Q: The target is an NAD(P)-binding domain-containing protein from Hypocreomycetidae: MSPRVIIFGASGAVARAAAFEAQKRGATVFLAMRDTNKAIPGLTPEIEQERGFKRVKADLSDPKSVQDAVSESGATAAFTYIVHGVQDGLRATLDAMKKAGISHVVLLSSYTLYRHPNAKAALNSSDFIPAAHAKADGFKKGEVKLLNLGAVSDYIAPEDIGSVCGVKLVEHEAESEIVPLCGPDLLTQKEAWEIVAEATGRDLTITEISEKEFIATKKENLPGIVAHALAEYFLGDDKARYPADRYKEASANIKKYTGRDPIKLSAWIKAHKEEVFGI

The starting design is a 68-residue minibinder: LLKLLRKRFASFGPNFSFDAVRRRVRDFERLASERFGEGNTSAVEAQVIILTDDDGNFVVVSPSSLAS

Co-folded model of the target and the binder:
Amino acid sequence: MSPRVIIFGASGAVARAAAFEAQKRGATVFLAMRDTNKAIPGLTPEIEQERGFKRVKADLSDPKSVQDAVSESGATAAFTYIVHGVQDGLRATLDAMKKAGISHVVLLSSYTLYRHPNAKAALNSSDFIPAAHAKADGFKKGEVKLLNLGAVSDYIAPEDIGSVCGVKLVEHEAESEIVPLCGPDLLTQKEAWEIVAEATGRDLTITEISEKEFIATKKENLPGIVAHALAEYFLGDDKARYPADRYKEASANIKKYTGRDPIKLSAWIKAHKEEVFGI
Amino acid sequence: LLKLLRKRFASFGPNFSFDAVRRRVRDFERLASERFGEGNTSAVEAQVIILTDDDGNFVVVSPSSLAS
């Protein structure tokens, strides 16, 4: 009997990649959505039918809906993530999953590789710079303004995150585990945007701005405390975020679990430039 | 997306910090492990911030994506 898995938040790039990987490895995949009639970008009805994906209605903030979705699907493994602002931290939802028959949970999680003594400065992430996020007007005019051109990130592709999650939904170890992931290259912001320029064929002027100008710009659309936190992040210590031995482990885990080389930033940009940049 | 991000970050209130977001995520990992038991939880950790859109789908946000 093939494993049955349920994927919450099924329209994001990470969740889609988890669905594809789990199905590829023999699972029947249920896509849990608040509105099962909505189109999923990047996933046509033809692909859903070909892959045997099934939709179920669920809301992670509503434990009863989660219980019903798990029972309807018969899933025994679930992919989930935190929903901020839920008073009990999703305890009731997790209990509902377990009660309805989930025996294994794969979490998309967020954590620095090391807990730095100044944790505020150590907050890291990597995703494609413009991939799932708003673009600045300057990019369309050929101009990119950045705080600290030398700030380093790992630029992991969301598809690689999702693929590892899909592997863990089907082929998990006998013990609970933490699987740190990093992208294949540590790049400065300057290097990353040069890759974007080359991959898109755009002639970009990459300009460094002061901390004061950065904060003023971010406060136009974000609360001031967030603007300051972002400035602190970009001015932070790269060695605290990416210790060499831990980076070696985290960047190797994509191939270890999926059997494939991680997606390079340039390849990701070329594959998604129309979606992201309209090119 | 900027409108969604502004709305979601504002929902954290006046005491926002990336450390607080990280602690909430780690607390959720611990909660899941407690509920399902040892050997029944896999936490795939990437250095991202996870938000939810109005349709209940998650949005993966990196600080690098907020750089420009």

How does it sit?

A: Its first strand pairs with target stretches V105 to Y111 and E177 to L181. Its second helix lies against target L94, and its first reaches target N221 and V226. All structures and effects here are model predictions, untested by experiment.

Q: Binder F36, in the second helix, rests against target L94, M97, K98, I102 and V105. How does binding shift, if at all, with F36S?

A: It is predicted to shift downward, and the mutant cannot be placed reliably. Small, polar serine probably leaves this largely hydrophobic pocket unfilled. The start remains the incumbent, the best design so far.

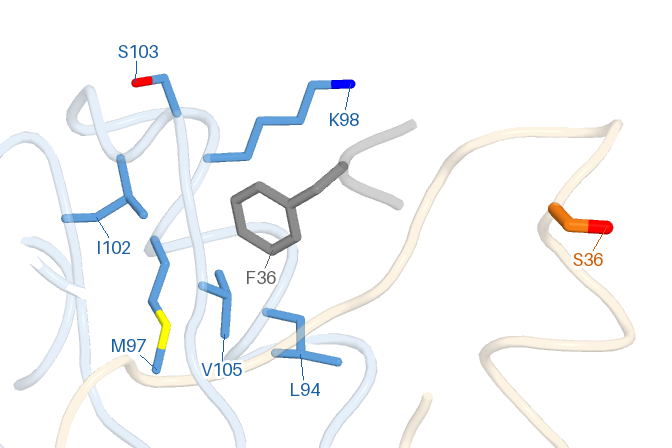
F36S overlaid on the earlier pose, with the old side chain gray, the new one orange and target residues, including L94, M97 and V105, blue. Here and below, any dashes link polar atoms that lie close in one sampled model; the description keeps to bonds found in a majority of the models.

Q: Binder loop residue N15 grazes target I225. Does N15T leave binding intact?

A: No, it impairs predicted binding and leaves the pose uncertain. So faint a contact doesn't explain that; perhaps the loop needs a backbone shape that suits asparagine better.

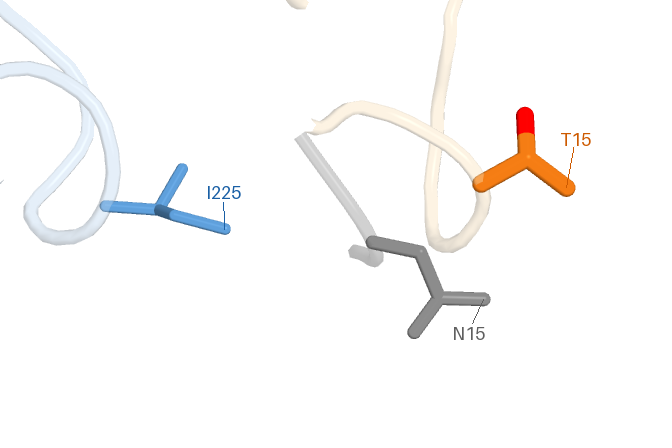
N15T beside target I225.

Q: In the binder's first strand, T41 touches target L107 and makes backbone hydrogen bonds to S176 and E177. Could T41V give a tighter hold?

A: Yes, the modelled hold is tighter, and this mutant becomes the incumbent. Valine keeps the L107 contact, though both hydrogen bonds go. Replacing a hydroxyl with a methyl plausibly suits the neighboring leucine while preserving a strand-friendly branched shape.

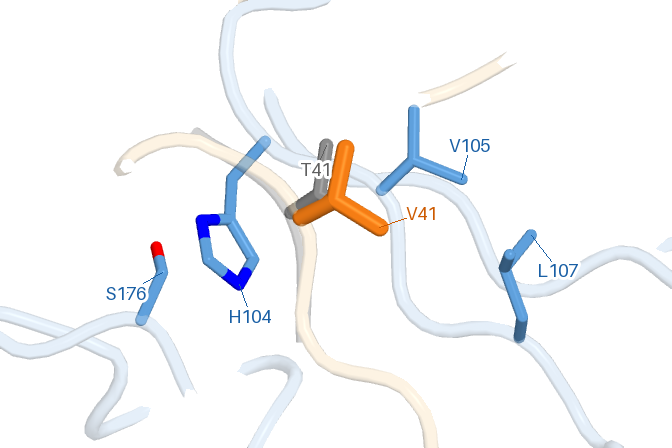
T41V among target H104, V105, L107 and S176.

Q: Back at binder F36, in the pocket around target M97, which way does F36L move binding?

A: Predicted binding hardly moves, so F36 stays. Leucine keeps target L94, K98 and V105 but loses M97 and I102. Given the serine result, hydrophobic bulk seems to matter more than an aromatic ring.

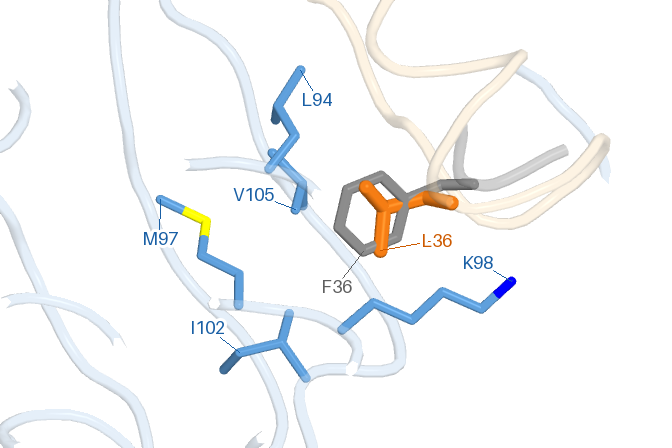
F36L among target L94, M97, K98, I102 and V105.

Q: Binder loop residue E38 just brushes target S176. Does binding survive E38D?

A: Yes, essentially untouched in the prediction, and the incumbent stands. Aspartate only skims target E177, suggesting that neither acid contributes much.

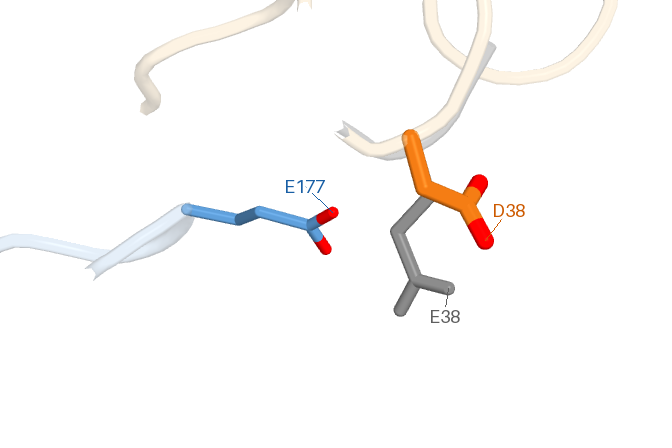
E38D beside target E177.

Q: A67, in the binder's third helix, contacts target F234. Could A67P strengthen the hold?

A: No, the computed hold stays similar, and A67 is kept. Proline lies at the fringe of target K218 and L222, so the F234 contact looks dispensable.

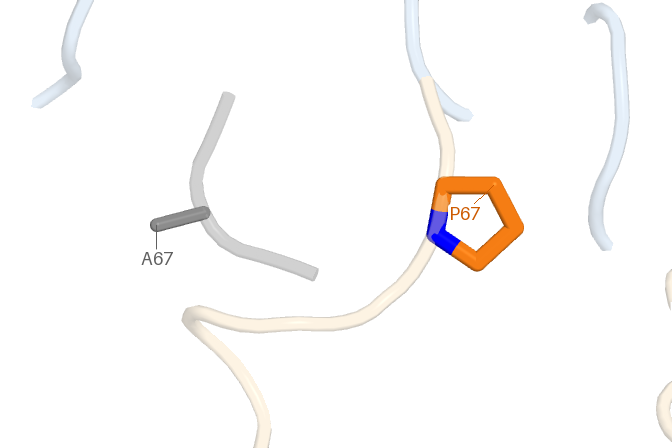
A67P with the old binder overlaid on the new pose and no target residue near enough to draw.

Q: In the same helix, S65 scarcely reaches target I129. Does S65V shift binding?

A: No real shift is predicted, so S65 stays. Valine settles against target F128, while binder Q47 and S62 lose contacts with target Y242 and S125, possibly an even trade.

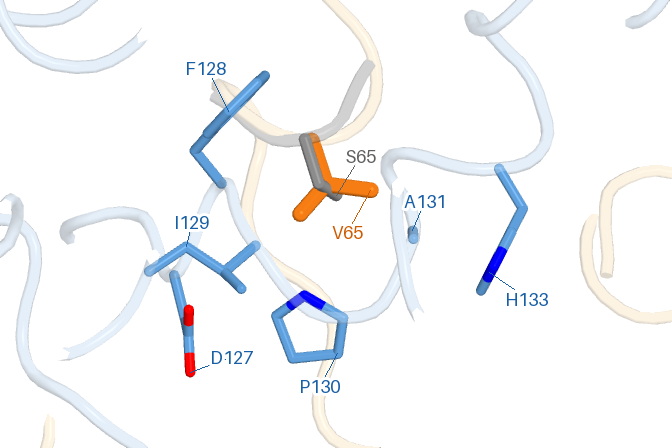
S65V near target F128, I129 and P130.

Q: Nearby, binder P63 lies against target L123 and Y233. Is binding preserved with P63M?

A: Yes, it is expected to be much the same, and the incumbent stands. Methionine keeps only Y233, so its length apparently adds nothing.

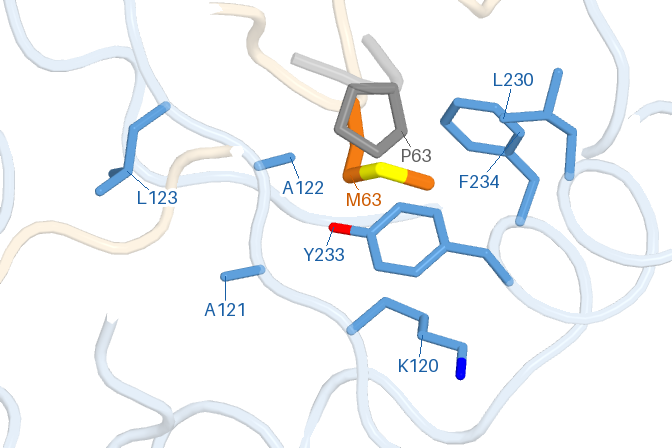
P63M near target L123, L230, Y233 and F234.

Q: Binder strand residue V44 pairs with the backbone of target L107 and S109, its side chain meeting V164, C165 and L181. Could V44I tighten the grip?

A: No, the modelled grip is similar, so V44 stays. Isoleucine keeps all of these and adds target V179. Either branched side chain probably fills the site adequately.

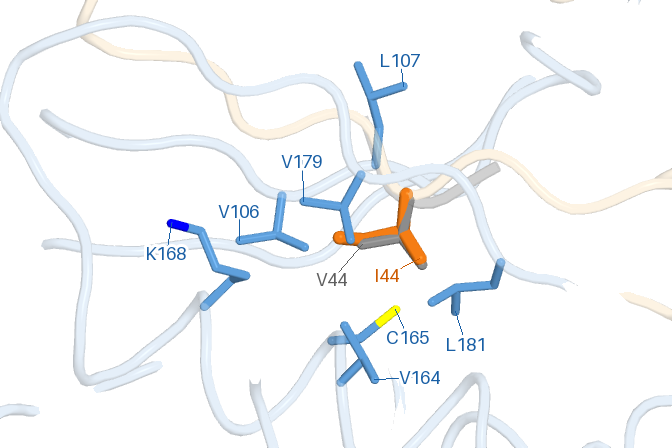
V44I among target V164, C165, V179 and L181.

Q: F58, in the binder's third strand, touches target G9, V14, A15, F79, Y81 and L108. How does binding shift with F58P?

A: It shifts upward in the prediction, making this the incumbent. Proline retains only G9, Y81 and L108, but binder T52 now meets target Y81, and binder N57 hydrogen-bonds to the backbone of target S11. Proline's rigidity may position these neighbors better.

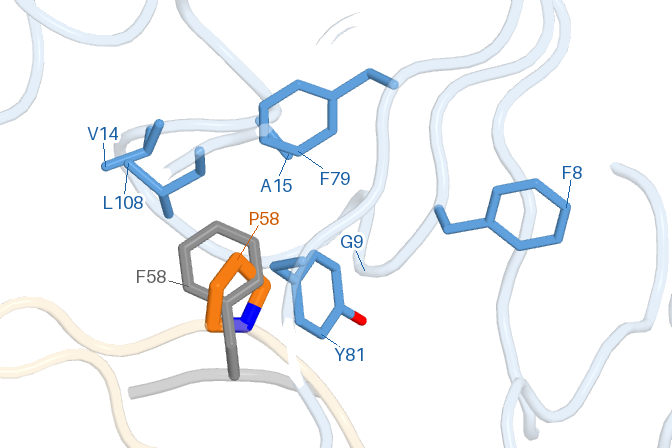
F58P among target G9, V14, Y81 and L108.

Q: Binder strand residue E45 contacts target S109, S110, Y111 and I178, and forms a salt bridge with R115. Does E45L leave binding intact?

A: Yes, computed binding is essentially unchanged, and E45 stays. Leucine loses the salt bridge and S110 but preserves backbone pairing with target V179 and L181, which probably matters more than the charge.

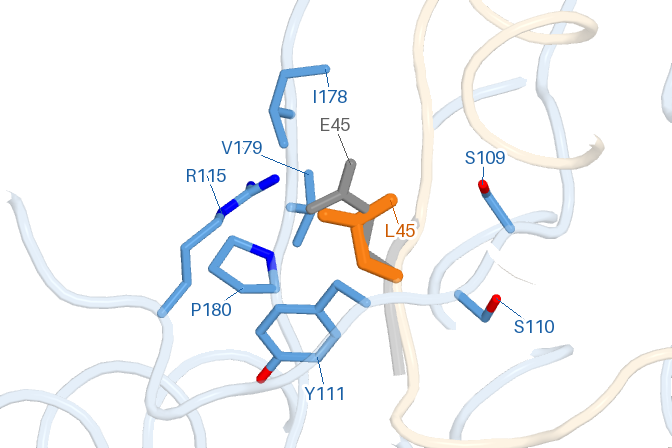
E45L near target Y111, R115 and I178.

Q: A10, in the binder's first helix, grazes target P223. Could A10F give a firmer hold?

A: No, the predicted hold is similar, and the incumbent stands. The ring does lie against P223, but perhaps too peripherally to help.

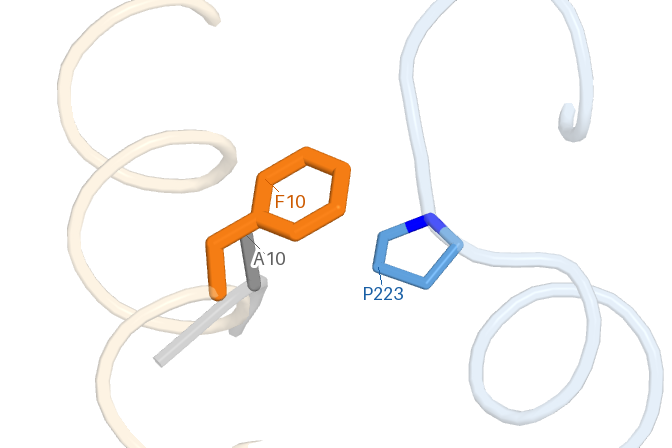
A10F beside target P223.

Q: In this incumbent, binder P63 touches target S125, L230, Y233 and F234. Does P63M shift binding now?

A: Predicted binding again stays level, and P63 is kept. Methionine finds no lasting target contact, suggesting that this position carries little of the interface.

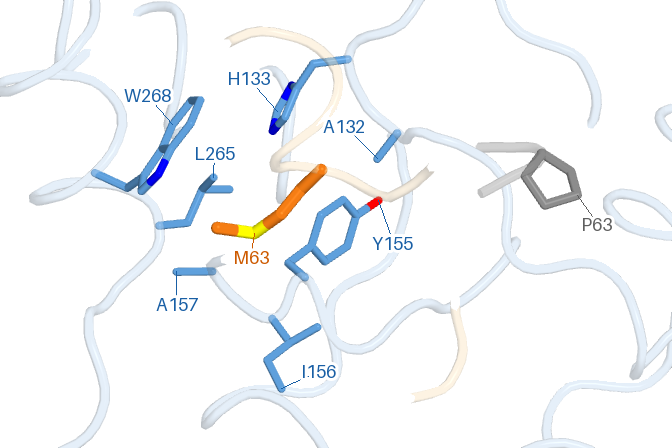
P63M with the old binder overlaid on the new pose, near target H133, Y155 and I156.

Q: Binder E38 now skims target E177. Does binding withstand E38K?

A: Yes, it is modelled as about the same, so E38 stays. Lysine rests against E177 without a salt bridge. With glutamate, aspartate and lysine faring alike, charge seems unimportant here.

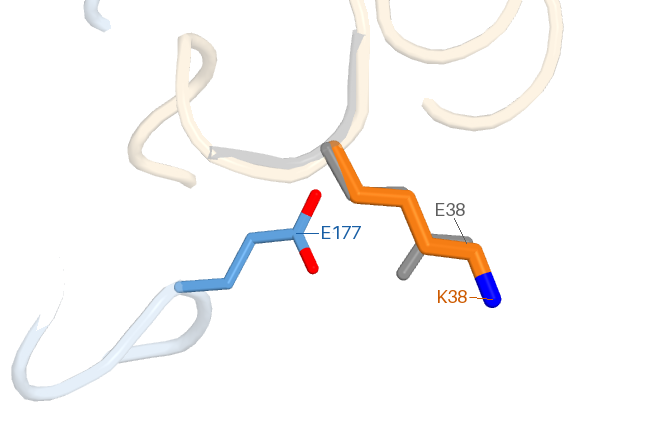
E38K beside target E177.

Q: F9, in the binder's first helix, sits against target P223 and V226. Could F9H tighten the hold?

A: No, the expected hold is similar, and F9 stays. Histidine keeps both contacts and adds target I225, so a more polar ring apparently serves too.

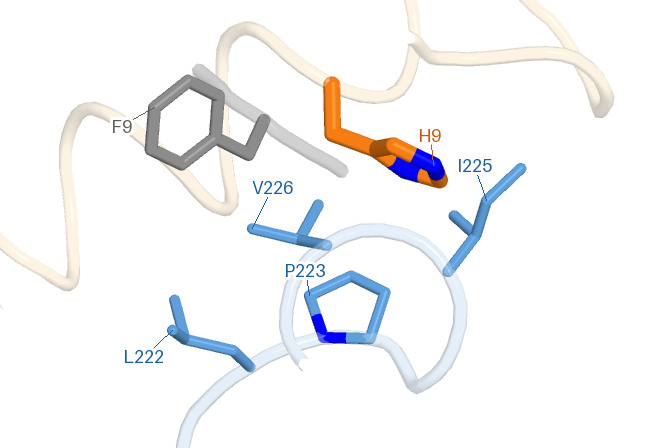
F9H among target L222, P223, I225 and V226.

Q: Next door, binder R8 has no consistent contact with the target. How does binding respond to R8F?

A: It is predicted to rise, and the mutant becomes the incumbent. Phenylalanine meets target H84, plausibly through favorable packing between rings. Binder F9 and F18 gain target L222 and F128, while binder F12 and F16 lose target H84 and I225, so a wider adjustment may contribute.

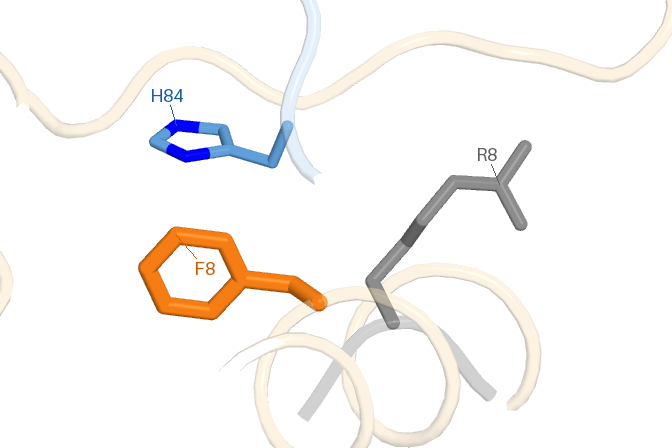
R8F beside target H84.

Q: Binder loop residue Q47 touches target T112 and hydrogen-bonds to the backbone of R241. Does Q47L leave binding intact?

A: Yes, virtually unchanged in the prediction, so Q47 stays. Leucine instead meets target Y111, S125 and Y242, with backbone bonds to S125 and S126. The loop seems to swap one workable arrangement for another.

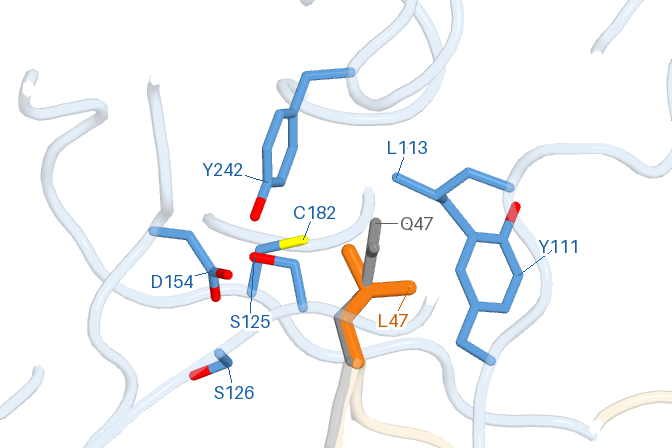
Q47L near target Y111, S125, S126 and Y242.

Q: Which design ranks best overall?

A: The one carrying the mutations R8F+T41V+F58P, predicted to be far better than the start, with a confidently modelled interface: LLKLLRKFFASFGPNFSFDAVRRRVRDFERLASERFGEGNVSAVEAQVIILTDDDGNPVVVSPSSLAS

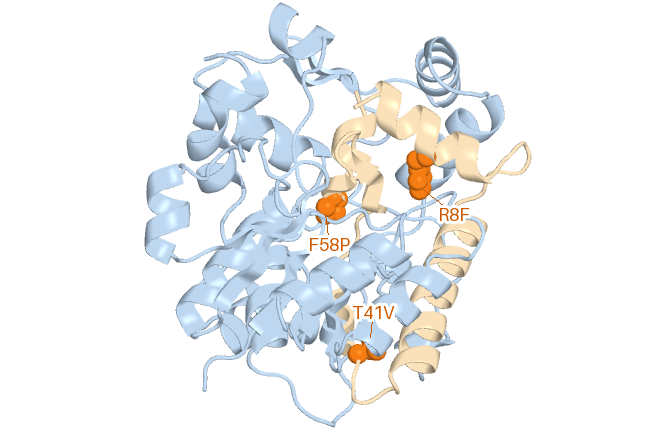
The final complex, with the target pale blue, the binder pale orange and the side chains changed by R8F+T41V+F58P as orange spheres.

Q: What does this target want from a binder?

A: The predictions favor a strand, binder positions 41 to 46, hydrogen-bonded between two target strands, with valine over threonine at 41 and a branched hydrophobic residue at 44. The binder's second helix supplies nonpolar packing through F28 and a bulky phenylalanine or leucine at 36. They also favor phenylalanine at binder position 8, against target H84, and proline at 58, beside target Y81 and L108. The mutations tried at binder positions 38, 63, 65 and 67 make little predicted difference. The changes to avoid are a small polar residue like serine at 36 and threonine in place of binder N15.